Target, the bacteriocin immunity protein from Enterococcus: MKRSEKARLMMDQISQAYGTETVKHIPEIQELLLSNAKILEKSEDCGLVATRICKGLALYALSHTHDFPEVLADLHTQLKVEAVKYDATAMTALLLPIWF

Starting nanobody, numbered sequentially rather than by an antibody scheme: QVQLVESGGGSVQAGGSLRLSCAASGQSFSGYVMGWFRQAPGKEREGVAALSTGGGKPYYADSVKGRFTVSLDNAKNTVYLQMNSLKPEDTALYYCAAQLLGTRSAFDTDEYQYWGQGTQVTVSA

Co-folded model of the target and the binder:
Amino acid sequence: MKRSEKARLMMDQISQAYGTETVKHIPEIQELLLSNAKILEKSEDCGLVATRICKGLALYALSHTHDFPEVLADLHTQLKVEAVKYDATAMTALLLPIWF
Amino acid sequence: QVQLVESGGGSVQAGGSLRLSCAASGQSFSGYVMGWFRQAPGKEREGVAALSTGGGKPYYADSVKGRFTVSLDNAKNTVYLQMNSLKPEDTALYYCAAQLLGTRSAFDTDEYQYWGQGTQVTVSA
């Protein structure tokens, strides 16, 4: 799959989560997703963006262990494949211990 | 980074139809809400129709519901506005615009980062 096609698919995944009622009420996640969507728009660097989003979701999950939204768990699952390929996957995996 | 170019404007009799196109260049169109806006002389720019590039329910201004249809061709990175049953009050300069990720404010001009130059639509009685 071409770099630009991967970036398009990843932007769709981010956009779907961003548009949900759940995320509309979570400013921290809105900022995480929008800032990384801007990076993806400029760079098409899917590995970097996936890693950054997954790390941010993991940090959010640590403070919301009992009420982590399903839409964000789904987004993490969608992006995790690309984050694992990017590198530094051990750090990303260590930051995602508890919402599953 | 995203460049938007409108086309398809022109003159038409009342009751006629036109199809506007907005071609995006530079990058992939994923994750955007595309909006059509219009501005008549001496009036404020107003939203007409909007659609997410990822699909979903389009948004329409009440004044154009049932007459205008917004659609998308992702393969061509092009958004269309099919305008039917045109009225003289539809006469305006029509702009294509794009906002990253947003769908909450489909017609808030401040939320749109990229704008085309506009294409003129003139509807004669």
């Amino acid at each position: 799959m071409k770099r630009s096609e991967k970036a398009r698919l990843m932007m769709d995944q981010i956009s779907q989560a961003y548009g949900t009622e759940t995320v509309k009420h979570i400013p921290e996640i809105q900022e995480l997703l929008l800032s990384n969507a801007k990076i993806l728009e400029k760079s098409e660097d899917c590995g970097l963006v996936a890693t950054r989003i997954c790390k941010g979701l993991a940090l959010y999950a640590l403070s919301h262990t009992h009420d982590f939204p399903e839409v964000l768990a789904d987004l993490h699952t969608q992006l995790k494949v690309e984050a694992v390929k990017y590198d530094a996957t051990a750090m990303t995996a260590l930051l995602l211990p508890i919402w599953f | 980074q995203v460049q938007l170019v409108e086309s398809g404007g022109g003159s038409v009799q009342a009751g006629g139809s036109l199809r506007l196109s907005c071609a995006a260049s530079g990058q992939s169109f994923s994750g955007y809400v595309m909006g059509w806006f219009r501005q008549a002389p001496g009036k404020e720019r107003e939203g007409v129709a909007a659609l997410s590039t990822g699909g979903g329910k389009p948004y329409y201004a009440d004044s154009v519901k049932g007459r205008f249809t917004v659609s998308l061709d992702n393969a061509k990175n092009t958004v269309y506005l099919q305008m039917n049953s045109l009225k003289p009050e539809d006469t305006a300069l029509y702009y294509c615009a794009a906002q990253l990720l947003g769908t909450r404010s489909a017609f808030d001009t401040d939320e749109y980062q990229y704008w085309g130059q506009g294409t003129q639509v003139t509807v004669s009685a």

All structures and outcomes below are predictions from a structural model, and none has been verified by experiment.

## Trial 1

What does L100→V, in the binder's CDR3 loop, do to the starting design?

Prediction: The variant ranks lower. L100 lies against target M11, L34, A37 and K38, a largely nonpolar patch, and with valine the model cannot place the binder reliably. Valine is a carbon shorter and probably fills the patch less well. The starting design remains the parent, the best design so far and the one that receives the next mutation.

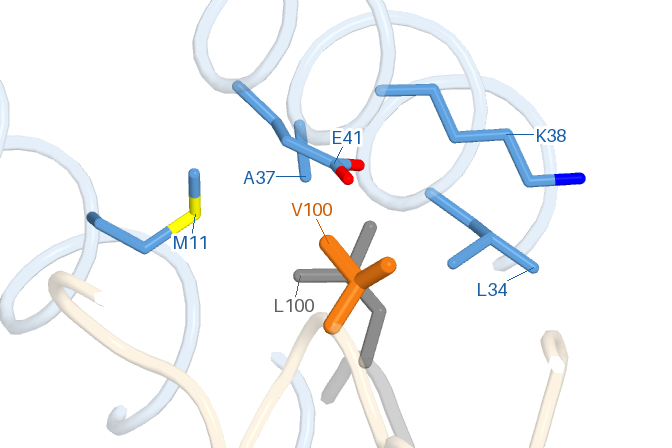
L100→V beside target M11, L34, A37 and K38, with the old side chain gray, the new one orange and target residues blue. Throughout, dashed lines are the polar contacts of just the one model drawn; the text follows the consensus of the predictions, so the two can differ.

## Trial 2

How does the binder fare when R104→T removes a positive charge from CDR3?

Prediction: It scores below the parent. R104 only grazes target K24 and Q30, yet the threonine variant has no dependable docking arrangement. Such faint contacts do not explain the loss.

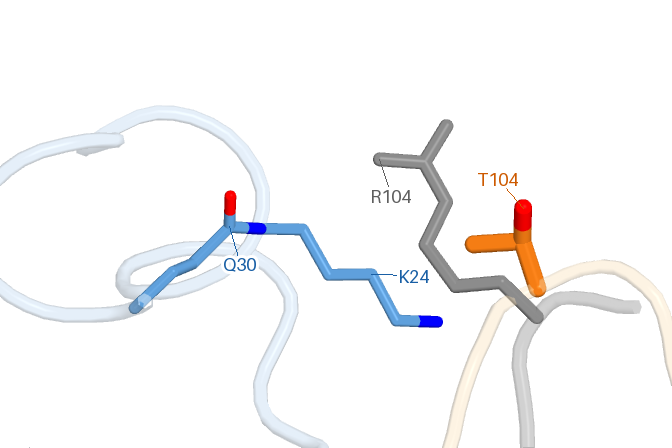
R104→T, overlaid on the parent's pose, near target K24 and Q30.

## Trial 3

What follows from making L101→F and R104→V together?

Prediction: The pair is expected to reduce affinity. L101 nestles among target I14, S15, Y18, L34 and A37, while R104 sits at the fringe. The variant's placement is uncertain. A rigid ring may fit the leucine's site poorly, but replacing R104 alone also costs something, so neither mutation can take the blame.

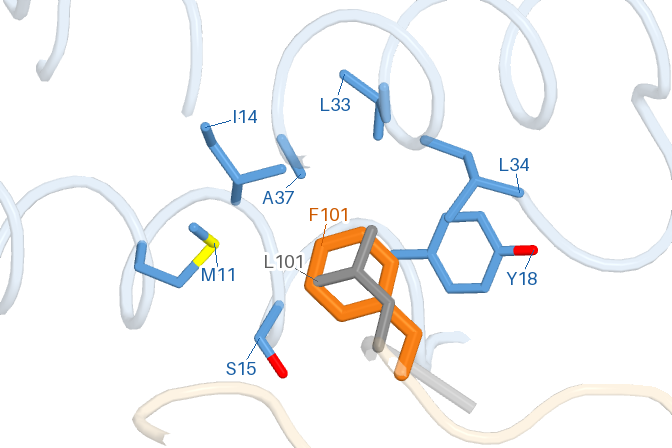
L101→F among target I14, S15, Y18, L34 and A37.

## Trial 4

What is the effect of introducing an acid with L100→E?

Prediction: By the model, this variant is less likely to bind, and no convincing complex emerges. Leucine offers a hydrocarbon surface to target M11, L34, A37 and K38. Glutamate could in principle pair with that lysine, but partly burying a charge among nonpolar neighbours probably costs more than it returns.

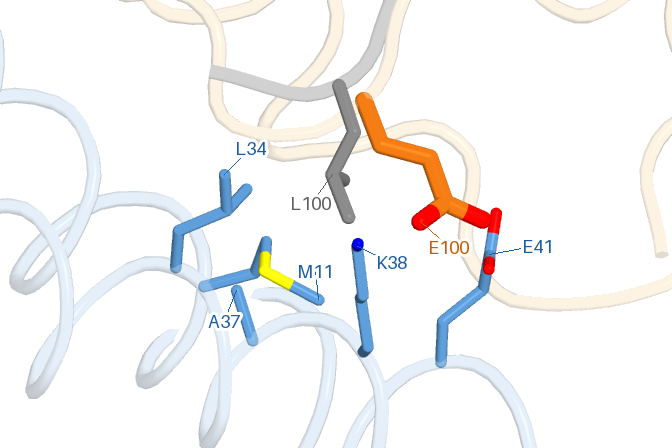
L100→E, overlaid on the parent's pose, with target M11, L34, A37, K38 and E41.

## Trial 5

G102→V adds a branched side chain to CDR3. Where does the variant rank?

Prediction: It ranks lower than the parent. G102 makes only glancing contact with target Y18, and the valine variant cannot be positioned with confidence. Glycine takes little room and allows backbone angles that other residues resist, and the loop may need either property here.

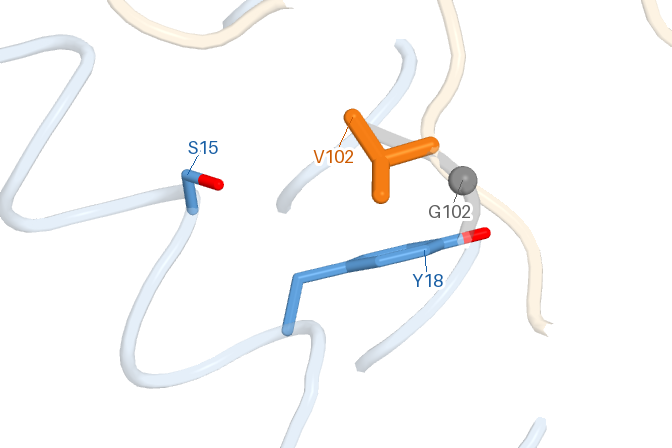
G102→V, overlaid on the parent's pose, beside target S15 and Y18.

## Trial 6

What happens when G54→Y puts an aromatic ring in CDR2?

Prediction: The variant scores above the parent. G54 has no lasting contact with the target, whereas tyrosine rests against target S15 and G19. Small residues like these leave a helix surface open, and a flat ring plausibly gains by covering it. The design carrying Y54 becomes the parent.

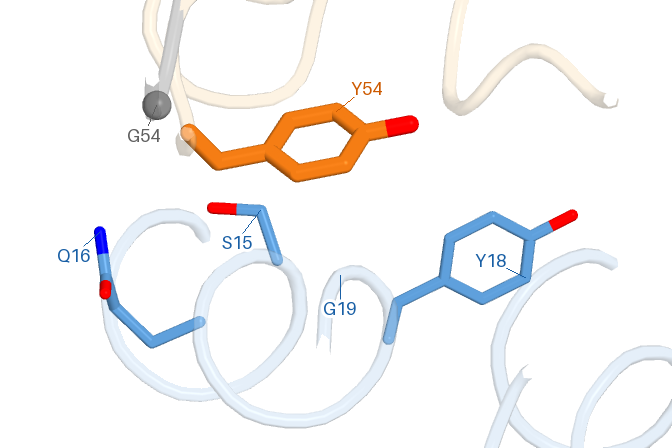
G54→Y near target S15, Y18 and G19, with the old binder overlaid on the new pose.

## Trial 7

How does the new parent respond to S30→Y in CDR1 with T103→E in CDR3?

Prediction: The double mutant ranks far lower. In the parent, S30 hydrogen-bonds to target D12, and T103 has no consistent partner. The model finds no trustworthy fit for the variant. Tyrosine may be too long to reproduce serine's close polar contact, although the new charge at 103 could also contribute.

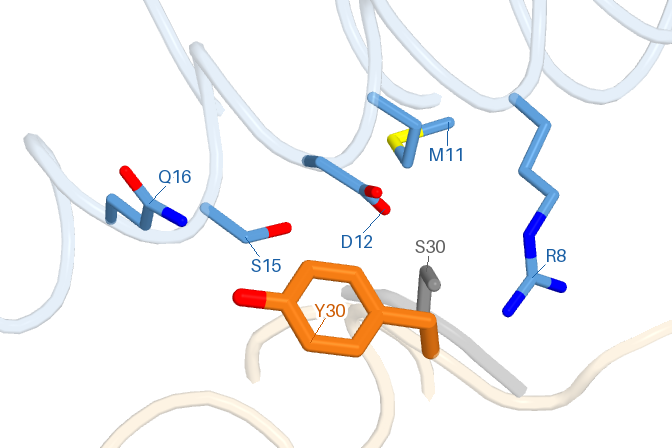
S30→Y with target R8, M11, D12 and S15.

## Trial 8

What comes of combining Y54→S with G102→M?

Prediction: The combination is expected to reduce affinity sharply. The parent's Y54 covers target S15 and G19, and its G102 backbone hydrogen-bonds to target Y18. With both replaced, the binder's position is unresolved. Serine lacks the ring's broad surface and methionine may distort the loop, but their effects cannot be separated.

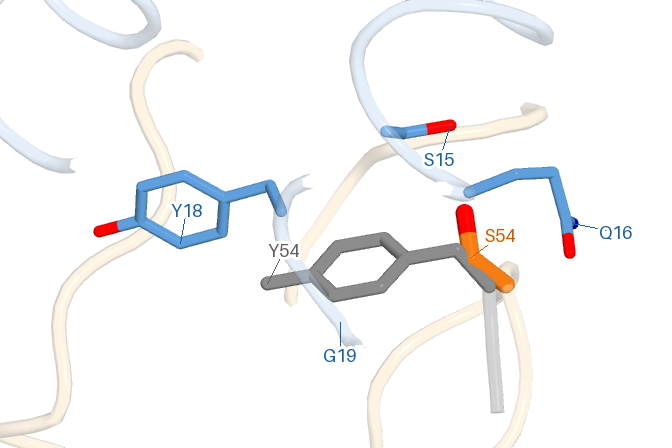
Y54→S, overlaid on the parent's pose, beside target S15, Y18 and G19.

## Trial 9

Q27→G and S28→M change adjacent CDR1 residues. How does the design score?

Prediction: It scores far above the parent. Q27 only brushes target E41, and the glycine replacing it makes no regular contact. S28 leans on target R8, whereas M28 reaches A7, M11, L40 and E41 on the target and hydrogen-bonds to R8 through its own backbone.

Hydrogen bonds also appear elsewhere: binder S30 reaches the backbone of target D12, and in the framework both N77 and the backbone of N74 engage target R8. A flexible, nonpolar methionine plausibly anchors the loop while glycine lets it settle, but the gain belongs to the pair. G27 and M28 join Y54 in the new parent.

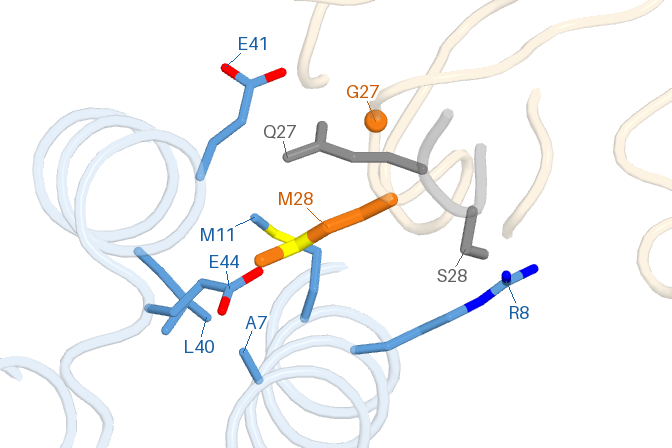
S28→M and Q27→G with target A7, R8, M11, L40 and E41.

## Trial 10

What do M28→L and L101→Y do to this parent?

Prediction: They make it far less likely to bind, by the model. M28 spans the patch around target M11 and L40, and L101 meets target S15, Y18, L34 and A37. The variant yields no clear binding geometry. Branched leucine may not follow methionine's path, and tyrosine brings bulk and a hydroxyl to a mostly nonpolar site. Either could be responsible.

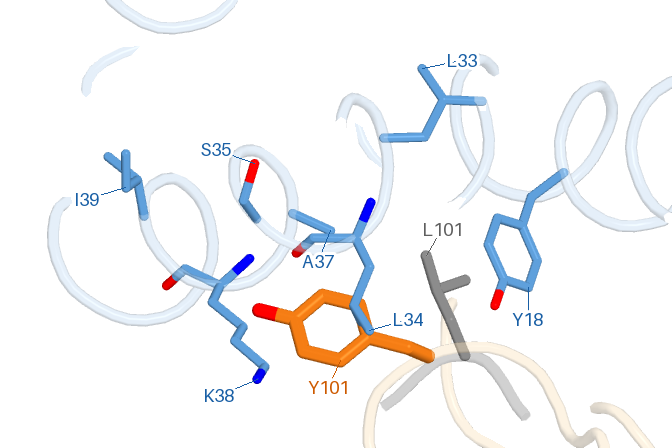
L101→Y, overlaid on the parent's pose, among target Y18, L33, L34 and A37.

## Trial 11

T103→V exchanges a hydroxyl for a methyl group in CDR3. What is the result?

Prediction: The design ranks far lower. T103 only skims target Y18 and L34, and valine packs against both. However, the binder loses the hydrogen bond from its M28 backbone to target R8, along with those from S30 to target D12. The local gain seems to come at the expense of CDR1, which shows why a mutation must be judged across the whole interface.

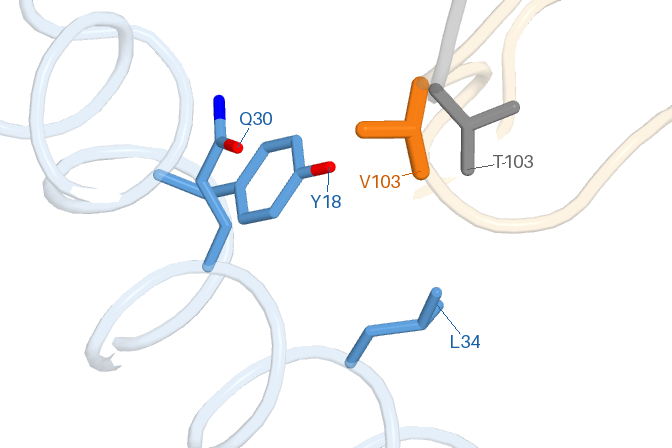
T103→V beside target Y18, Q30 and L34.

## Trial 12

How do the CDR1 mutations F29→L and G31→R affect the design?

Prediction: A large reduction in affinity is expected. F29 lightly touches target R8, and leucine keeps no stable contact. G31 sits at the edge of target M11 and S15, whereas arginine forms a salt bridge with target E44 but approaches the like charge of target R8.

The binder shifts. Its L101 gains target M11 and I14, and its R104 gains target G19, but M28 loses its packing on target A7 and M11 and its backbone bond to R8. Loosening that anchor may outweigh the new contacts, though neither mutation is tested alone.

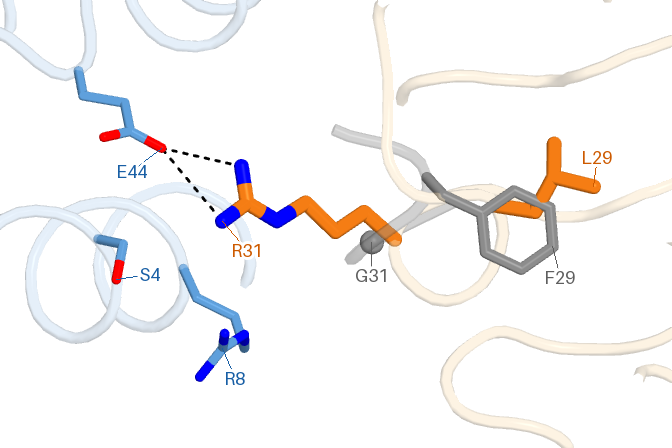
G31→R and F29→L near target S4, R8 and E44, with the old binder overlaid on the new pose.

## Trial 13

What does L101→F do as a single mutation in the current parent?

Prediction: The variant scores far below the parent. Phenylalanine keeps leucine's contacts with target S15, Y18, L34 and A37 and adds I14 and L33. Meanwhile, the hydrogen bonds from binder M28 to target R8 and from binder S30 to target D12 disappear. As in trial 11, extra packing by CDR3 may keep CDR1 from seating well.

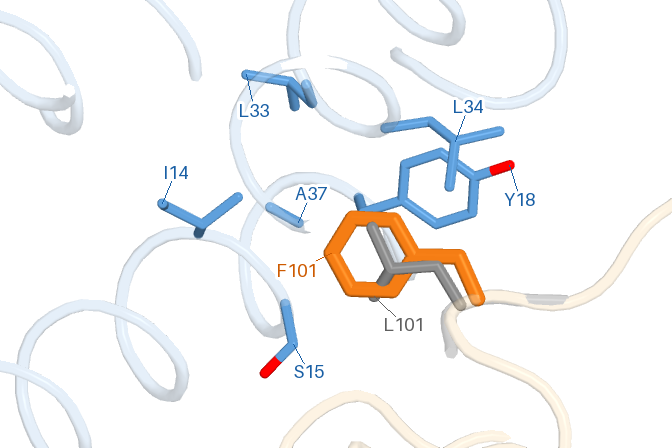
L101→F among target I14, S15, Y18, L33, L34 and A37.

## Trial 14

How does a smaller side chain, L101→V, compare with the parent's leucine?

Prediction: It ranks far lower, and the model cannot settle on a bound arrangement. Valine probably lacks the reach to bridge target S15 and Y18 on one side and L34 and A37 on the other. Together with the phenylalanine result, this suggests a site that selects for size and shape as well as nonpolar character.

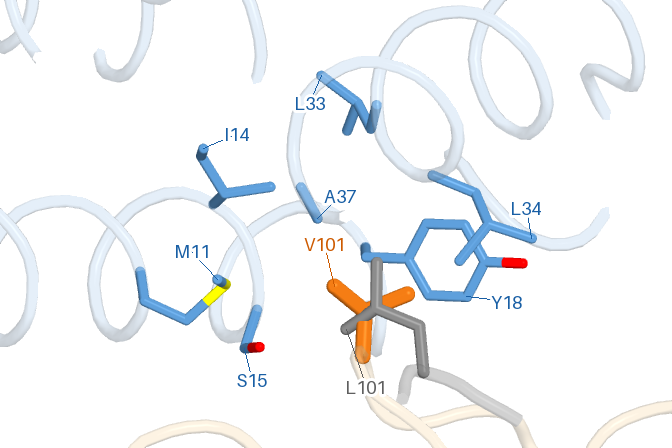
L101→V with target S15, Y18, L34 and A37.

## Trial 15

What happens when G31→L adds a nonpolar side chain to CDR1?

Prediction: Binding becomes much less likely, by the model. G31 has only marginal contact with target M11 and S15, and the leucine variant has no well-defined placement. A lightly contacting glycine does not necessarily mark spare room: a large side chain here may crowd the target helix or reshape the loop.

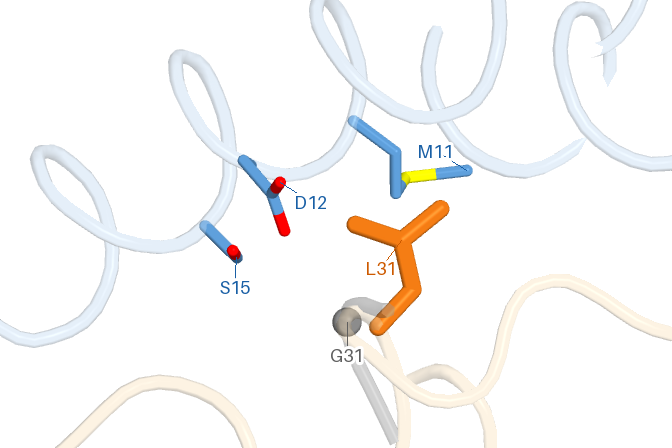
G31→L, overlaid on the parent's pose, beside target M11, D12 and S15.

## Trial 16

Y54→F removes a hydroxyl, and L101→I moves a branch point. How does the pair fare?

Prediction: It scores far below the parent. Y54 in the parent contacts target S15, Y18 and G19, while phenylalanine keeps only S15 and G19. Isoleucine at 101 retains target Y18, L34 and A37 but loses S15. Both sites may demand a precise fit, although these modest contact changes do not fully explain so large a drop or show which mutation causes it.

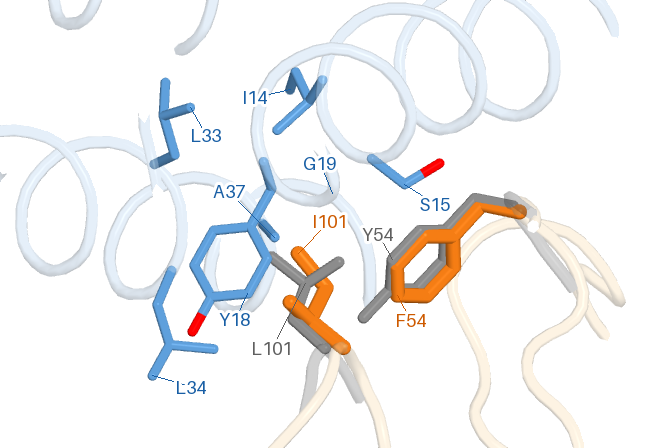
L101→I and Y54→F with target S15, Y18, G19, L34 and A37.

## Trial 17

What is the outcome of introducing opposite charges with M28→K and Y54→E?

Prediction: The pair is expected to reduce affinity greatly, and the modelled complex is unreliable. Lysine is about as long as methionine but would bring a charge to target A7, M11 and L40, close to the positive R8. Glutamate gives up the ring that covers target S15, Y18 and G19. Either mismatch could account for the result.

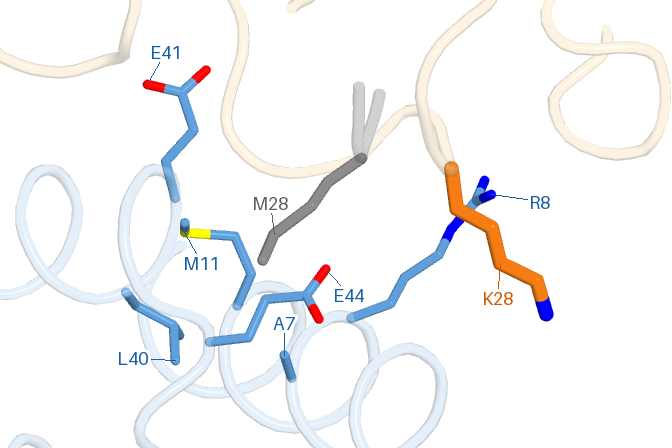
M28→K, overlaid on the parent's pose, among target A7, R8, M11, L40 and E41.

## Trial 18

Where does the design rank with Y54→R alone?

Prediction: It ranks far lower than the parent. Tyrosine lies over target S15, Y18 and G19, whereas arginine packs against target D12, forms a salt bridge with it and hydrogen-bonds to S15.

Elsewhere, the backbone of binder V2 gains a hydrogen bond to target E41, and binder S30 and L101 pick up target R8 and I14 respectively. But M28 loses its backbone bond to target R8, and S30 loses its contacts with target M11 and the D12 backbone. The salt bridge apparently cannot repay the missing ring and the disturbance to CDR1.

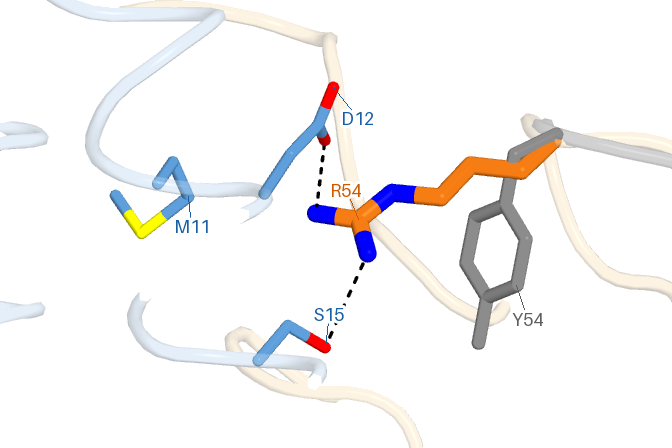
Y54→R near target M11, D12 and S15, with the old binder overlaid on the new pose.

## What the predictions favor

The best design carries Q27→G, S28→M and G54→Y. It ranks far higher than the starting design, and its interface is predicted with moderate confidence.

Final sequence: QVQLVESGGGSVQAGGSLRLSCAASGGMFSGYVMGWFRQAPGKEREGVAALSTYGGKPYYADSVKGRFTVSLDNAKNTVYLQMNSLKPEDTALYYCAAQLLGTRSAFDTDEYQYWGQGTQVTVSA

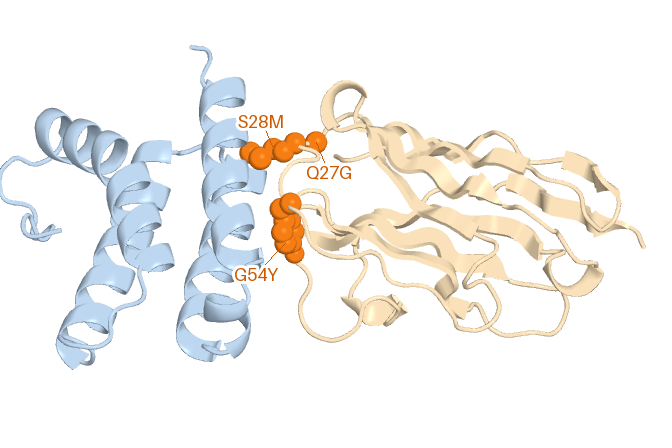
The whole final complex, with the target pale blue, the binder pale orange and the side chains that differ from the start as orange spheres.

The predictions favor a binder that covers the target's helical face with closely fitted, uncharged side chains. In CDR3, that means leucine at 100 against target M11, A37, K38 and E41, and leucine at 101 against target S15, Y18, L34 and A37. In CDR2, tyrosine at 54 covers target S15, Y18 and G19. In CDR1, methionine at 28, introduced together with glycine at 27, lies against target A7, M11, L40 and E41.

Hydrogen bonds complete the modelled interface. Target R8 engages binder N77 and the backbones of M28 and N74, while target D12 pairs with the binder's small, polar S30. Target E41 bonds to binder Y32 and Y114, and target Y18 to the backbone of binder G102.

The predictions argue against shortening or charging position 100, resizing 101, replacing the tyrosine at 54, or adding bulk at glycines 31 and 102. They also favor keeping T103 and R104 despite their slight contacts. Above all, they disfavor extra packing or a new salt bridge that comes at the cost of CDR1's hydrogen bonds to target R8 and D12.